Q: The target is a bacterial DUF960 domain-containing protein: MFDKSNRYMTKGIQQEIPLELQLFMWNCIDKLKEQENKVDYLQVFEITEHRADDIFYQIIEHSQEVPEYNKTYKVCSKKVVNAKVFVIDDETHSTMLLAQEY

The starting binder is a nanobody: QVQLQESGGGLVQAGGSLRLSCAASGSTSSLKTMGWYRQAPGKEREFVAAIIGRRTLNYRDSVKGRFTISRDNAKNTVYLQMNSLKPEDTAVYYCAASERLHFLINPYWGQGTQVTVSS

Backbone model:
């Protein structure tokens, strides 16, 4: 599942999500594959911007339904965004898309 | 094969409510996603709401807080509770179902039910 040779993104992801965050989200899935018994077909990322003391950073919540998993990351970034992102494996390829593009 | 039958459409005044139902029959155990699309005259079909996998919900931004999707697994039925209806919600509402976690490839479609919201 989520084979590195069959990863795709939508136009909305390409236009709205910085490449560094795209790669971070794929890496989160790769780490989950290394640490968990199973990876679910649907991976959910909630990306929110945060500002403290003139520093911008991202809060990224990675989750899946079965088996239940939730992990939150704090990432410093020059460009911050707010988005809900799905990464879906359909047995032949995996696609990253904005929830609003569903 | 899967067959989808919508019901619950009708005419309602702005601010009113309707509850749509979609009953699935046939080989329904393979379905991973069920949801609703709508199409107004002269417009493209647009996403409204879905239950993805076991319990992940997705809504079109313009209906969040007004519409609620739910399901009854015993009846293989998905519902769309539509509150605070606006004239802009006027459309034919289609039930959609998929053996995938998305509707991009070969989804099943119902025949549609008309929702008309008068001002």
């Amino acid at each position: 599942m989520f084979d590195k040779s069959n990863r795709y993104m939508t136009k909305g992801i390409q236009q709205e999500i910085p490449l560094e965050l795209q790669l971070f989200m794929w890496n989160c899935i790769d780490k989950l594959k290394e640490q968990e018994n199973k990876v679910d077909y649907l991976q959910v990322f909630e990306i929110t911007e945060h500002r403290a003391d003139d520093i911008f950073y991202q809060i990224i919540e990675h989750s899946q339904e079965v088996p239940e998993y939730n992990k939150t990351y704090k990432v410093c970034s020059k460009k911050v965004v707010n988005a809900k992102v799905f990464v879906i494996d359909d047995e032949t390829h995996s696609t990253m898309l904005l929830a609003q593009e569903y | 094969q899967v067959q989808l039958q919508e019901s619950g459409g009708g005419l309602v005044q702005a601010g009113g409510s309707l509850r749509l139902s979609c009953a699935a029959s046939g080989s329904t155990s393979s379905l991973k996603t069920m949801g609703w699309y709508r199409q107004a005259p002269g417009k493209e079909r647009e996403f409204v709401a879905a239950i993805i996998g076991r319990r992940t919900l997705n809504y079109r931004d313009s209906v969040k807080g007004r519409f609620t999707i739910s399901r009854d697994n015993a009846k293989n039925t998905v519902y769309l509770q539509m509150n605070s209806l606006k004239p802009e919600d006027t459309a034919v509402y289609y039930c959609a179902a998929s053996e995938r976690l998305h509707f991009l490839i070969n989804p099943y479609w119902g025949q549609g039910t008309q929702v008309t919201v008068s001002s």

A: Every structure and binding outcome here is a computer prediction, not a measurement.

Q: Numbering each chain sequentially, take R55K/R100H. The binder's Arg55, in CDR2, rests against the target's Glu65 and hydrogen-bonds to it through the backbone. Arg100, in CDR3, forms a salt bridge with the target's Asp90. What happens?

A: The mutant ranks about level with the starting design, which remains the parent, meaning the best design so far. Lys55 keeps the backbone bond, while His100 makes no lasting contact, so the salt bridge appears dispensable.

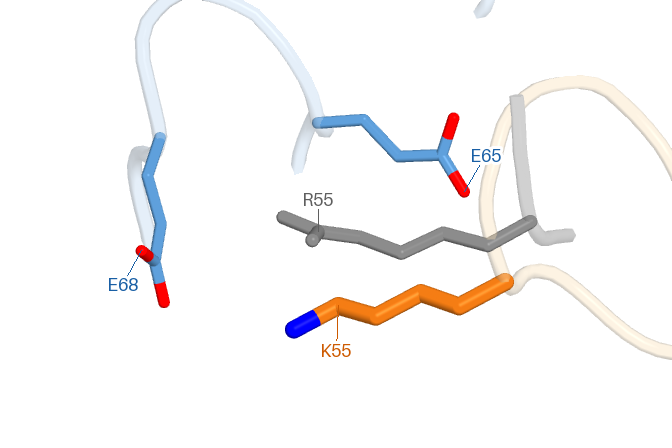
R55K beside the target's Glu65 and Glu68, with the old side chain gray, the new one orange and target residues blue. In every panel, a dashed line is a polar contact in that particular model; the discussion ignores those that don't recur across predictions.

Q: The binder's His102, in CDR3, lies against the target's Ile88 and Tyr102. What does H102L do?

A: It is predicted to boost binding, and this mutant becomes the parent. Leu102 touches the target's Ile88 and reaches Leu97. These nonpolar strand residues probably suit leucine better than a polar ring.

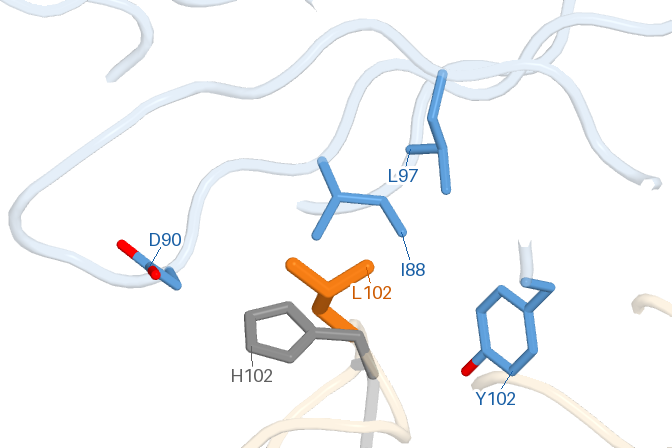
H102L with the target's Ile88, Asp90, Leu97 and Tyr102.

Q: What about A50H/R55N in CDR2? Ala50 grazes the target's Tyr102, and Arg55 contacts its Glu65.

A: This mutant ranks far lower and has no reliable placement on the target. Histidine may crowd the space around alanine, or asparagine may replace arginine poorly, but the effects cannot be separated.

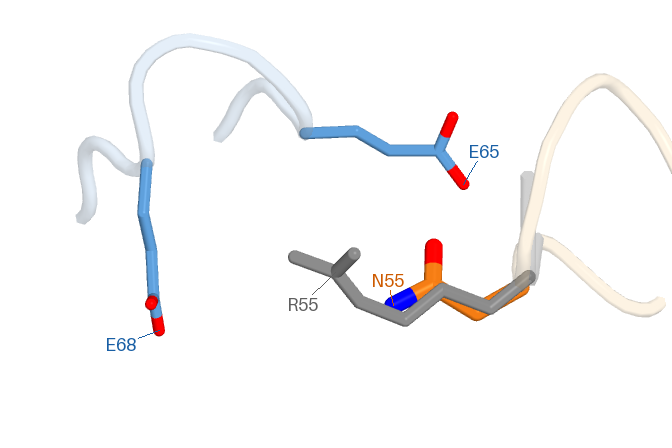
R55N laid onto the parent's pose, near the target's Glu65 and Glu68.

Q: Glu99 in CDR3 has no consistent contact with the target. How does E99F fare?

A: It ranks higher and is carried forward. Phe99 makes no consistent contact either, so contacts do not explain the gain. An effect on loop shape or charge is possible.

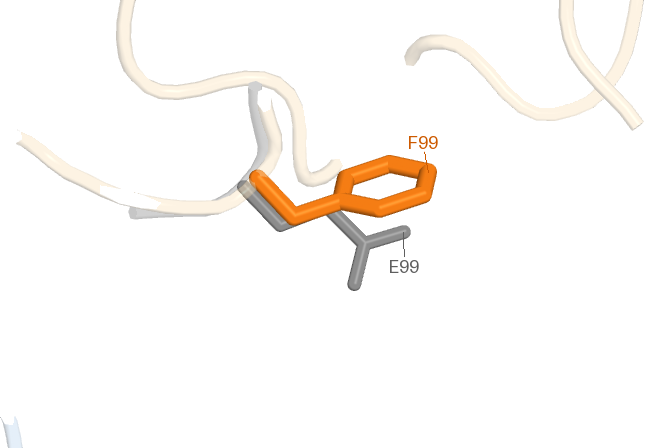
E99F, with no target residue close enough to draw.

Q: And G53F/L57P in CDR2? Gly53 brushes the target's Glu65, and the backbone of Leu57 hydrogen-bonds to the target's Lys84.

A: The pair is predicted to diminish binding sharply, and no dependable complex emerges. Phenylalanine adds bulk where glycine allows flexibility, while proline restricts the backbone and removes its amide hydrogen. Either could distort CDR2.

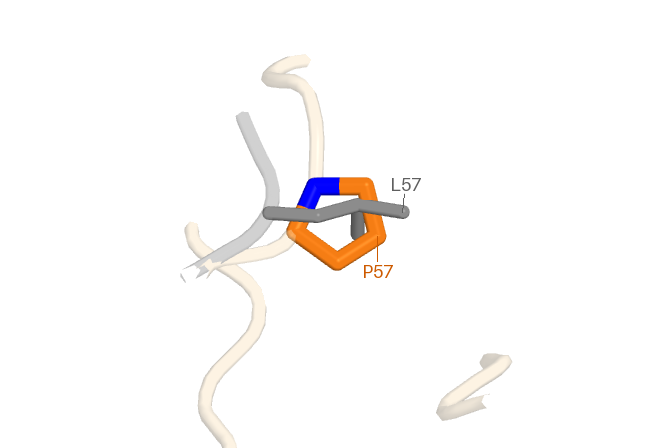
L57P laid onto the parent's pose, with no target residue close enough to draw.

Q: Ile52 in CDR2 nestles among the target's Leu42, Phe86 and Tyr102. What comes of I52L?

A: It ranks far lower, with no clear binding position. Leucine has the same size and similar hydrophobicity but branches farther from the backbone, which suggests that exact shape matters here.

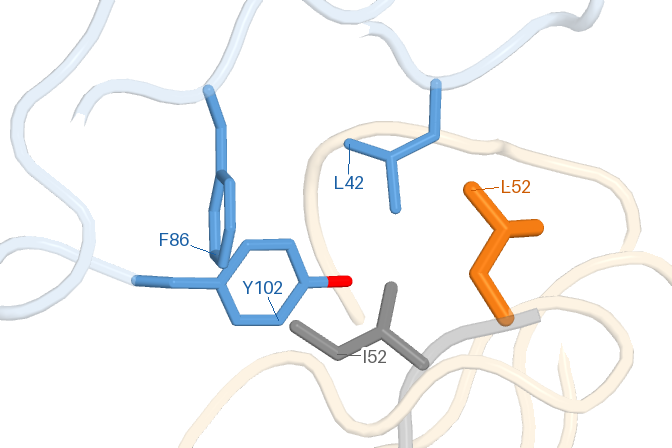
I52L among the target's Leu42, Phe86 and Tyr102.

Q: L101F/F103Y alters CDR3. Leu101 touches the target's Tyr41, Leu42 and Ile88 and makes a backbone hydrogen bond to its Tyr102, which the binder's Phe103 also touches. How does it compare?

A: It ranks lower, so the parent stays. Phe101 keeps the same partners, and Tyr103 adds a backbone bond to the target's Tyr102. The binder's Arg55 gains a salt bridge to the target's Glu68 but loses a bond to the Glu65 backbone. The larger side chains may fit less comfortably, though neither can be singled out.

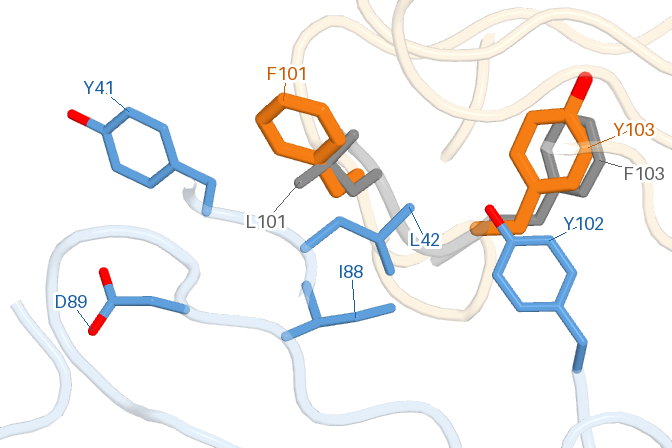
L101F/F103Y with the target's Tyr41, Leu42, Ile88, Asp89 and Tyr102.

Q: In the parent, Arg55 leans on the target's Glu65, with hydrogen bonds involving both backbones. What does R55L do alone?

A: Predicted binding is greatly diminished, and the binder's placement becomes uncertain. Since lysine is tolerated in R55K/R100H, this position probably favors a long, positive side chain near the target's acidic Glu65 and Glu68.

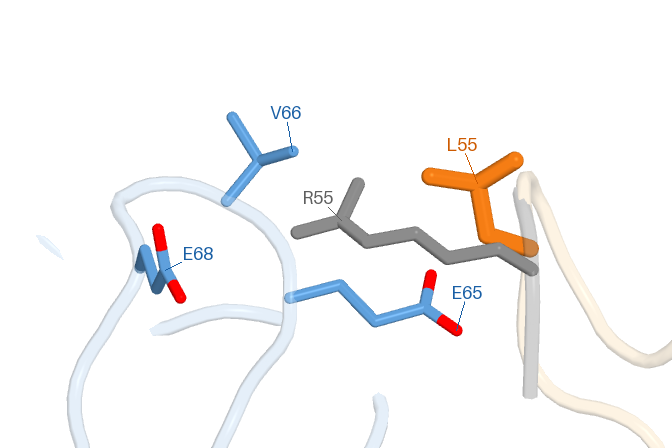
R55L near the target's Glu65, Val66 and Glu68.

Q: The binder's Leu102 now sits against the target's Ile88, Leu97 and Tyr102. What about L102Y?

A: The mutant ranks lower. Tyrosine touches the same residues, so the contacts alone give no explanation. With histidine also ranking below leucine, the patch seems to prefer an aliphatic side chain to a polar aromatic one.

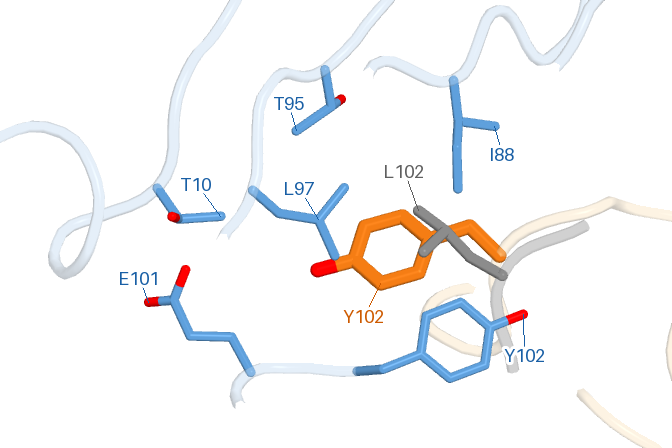
L102Y with target residues including Ile88, Leu97 and Tyr102.

Q: Thr33 in CDR1 and Phe103 in CDR3 both press against the target's Tyr102. Where does T33S/F103L rank?

A: Higher, making it the new parent. Ser33 only skims that tyrosine, while Leu103 stays against it and adds a backbone hydrogen bond. Smaller side chains may let the loops settle around it, but either change could be responsible.

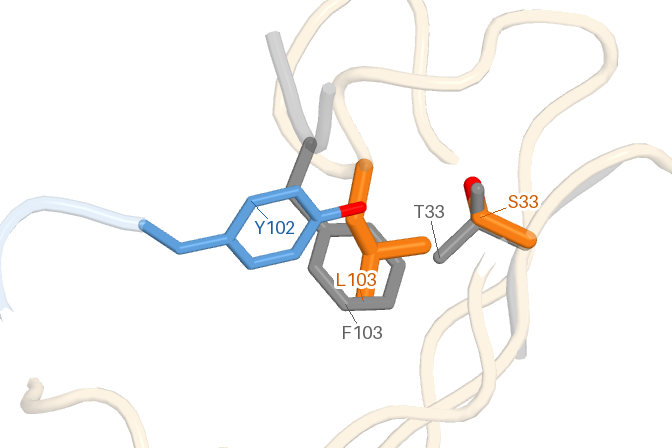
T33S/F103L around the target's Tyr102.

Q: Consider S33R/R54K. Ser33 lightly contacts the target's Tyr102. Arg54, in CDR2, touches the target's Val66 and makes a backbone bond to Glu65. What is the result?

A: The mutant ranks far lower and yields no trustworthy arrangement. Arginine may be too large for a spot that accepts threonine and serine, although the loss of Arg54 could also matter.

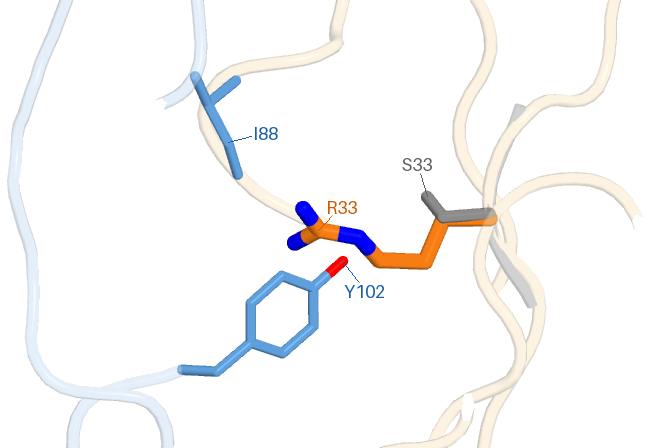
S33R laid onto the parent's pose, with the target's Ile88 and Tyr102.

Q: Asn58 in CDR2 contacts the target's Phe86 and Ala99, hydrogen-bonding to the Ala99 backbone. What follows from N58F?

A: It is predicted to diminish binding severely. Phe58 touches the target's Phe86, Ala99 and Tyr102, but the hydrogen bond is gone and the binder shifts. Its Ile52 leaves the target's Leu42 and Phe86, and its Arg54 loses the bond to Glu65. New links form, from binder Lys32 to target Glu91 and from binder Ile52 and Thr56 to target Tyr41. The small, polar asparagine likely helps hold CDR2 in register.

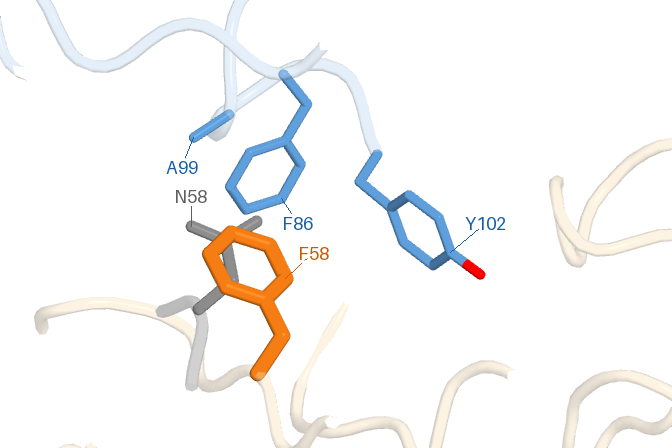
N58F beside the target's Phe86, Ala99 and Tyr102.

Q: How about R55Y/T56D? Both CDR2 residues hydrogen-bond to the target's Glu65, and Thr56 also lies against its Leu42 and Phe86.

A: It ranks far below the parent, with no convincing docked position. Aspartate would bring negative charge beside a glutamate and nonpolar residues. However, R55L suggests that losing the positive side chain could be enough.

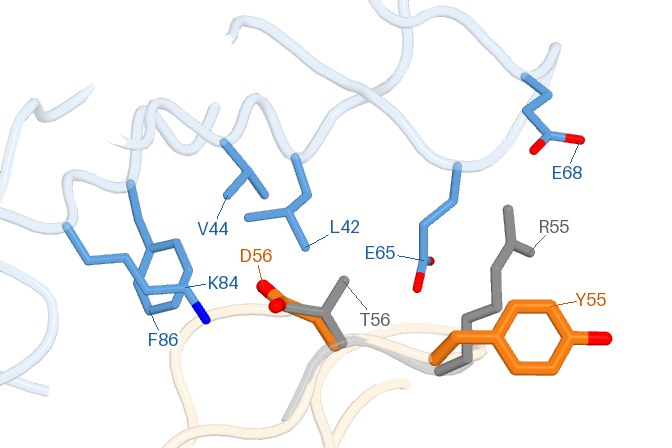
R55Y/T56D laid onto the parent's pose, with target residues including Leu42, Glu65, Glu68 and Phe86.

Q: The binder's Leu57 has its backbone bond to the target's Lys84, and Arg100 now hydrogen-bonds to the backbone of the target's Asp90. What does L57Y/R100D give?

A: A lower rank. Tyr57 preserves the backbone bond, while Asp100 hardly reaches Asp90. Repulsion between the aspartates is plausible and would fit the earlier tolerance of histidine, but Tyr57 may contribute.

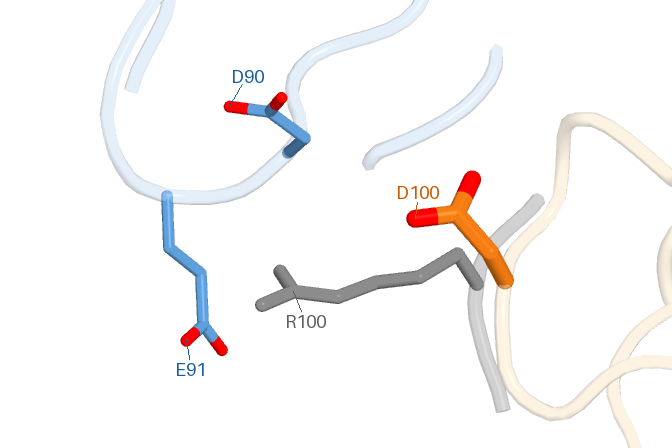
R100D near the target's Asp90 and Glu91.

Q: Leu104 in CDR3 makes no persistent target contact. What happens with L104E?

A: The change is predicted to boost binding and joins the parent. Glu104 has no persistent contact either. Elsewhere, the binder's Ala50 comes away from the target's Tyr102, and its Arg55 and Arg100 lose bonds to the backbones of Glu65 and Asp90. These losses do not explain the gain; glutamate may simply suit an exposed position.

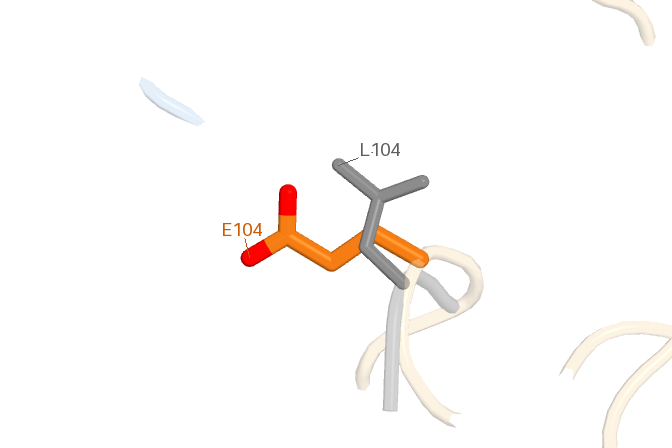
L104E, with no target residue near enough to show.

Q: And L57K alone, at the CDR2 position whose backbone bonds to the target's Lys84?

A: The rank is essentially unchanged, and the parent is kept. Lys57 only grazes Lys84, which suggests that this backbone bond is not essential.

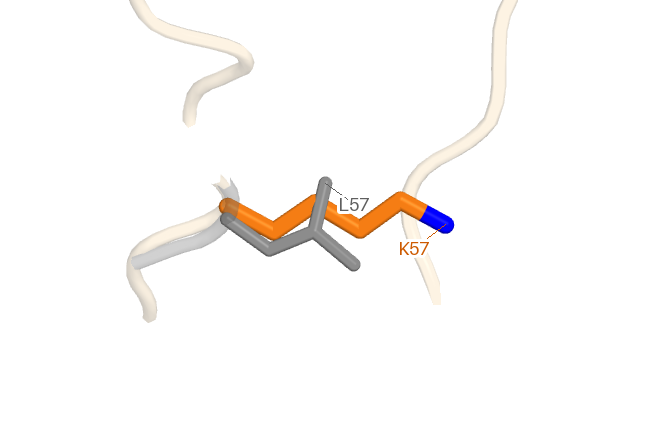
L57K, with no target residue near enough to show.

Q: Which design ranks highest overall?

A: The one carrying T33S/E99F/H102L/F103L/L104E. It ranks far higher than the start and has a confidently predicted interface. Its sequence is: QVQLQESGGGLVQAGGSLRLSCAASGSTSSLKSMGWYRQAPGKEREFVAAIIGRRTLNYRDSVKGRFTISRDNAKNTVYLQMNSLKPEDTAVYYCAASFRLLLEINPYWGQGTQVTVSS

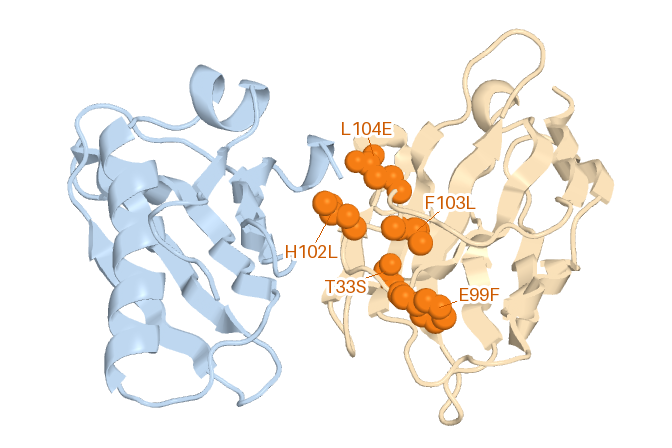
The final complex, with the target pale blue, the binder pale orange and side chains that differ from the start as orange spheres.

Q: What does this target want from a binder?

A: The predictions favor closely fitting nonpolar side chains over the target's Leu42, Phe86, Ile88 and Tyr102. On the binder, that means isoleucine at 52 and leucines at 101 to 103, with Leu103 supported only alongside Ser33.

Around that patch, they favor a polar CDR2: Arg54, a positive residue at 55 and Thr56 along the target's Glu65, and Asn58 bonding to the backbone of its Ala99. Binder positions 57 and 100 allow some variation, and Phe99 and Glu104 help without lasting target contacts.

They disfavor leucine at binder positions 52 and 55, phenylalanine at 58 and polar rings at 102. Paired changes also caution, less certainly, against added bulk at 33, 50, 53, 101 or 103, proline at 57, and negative charge at 56 or 100.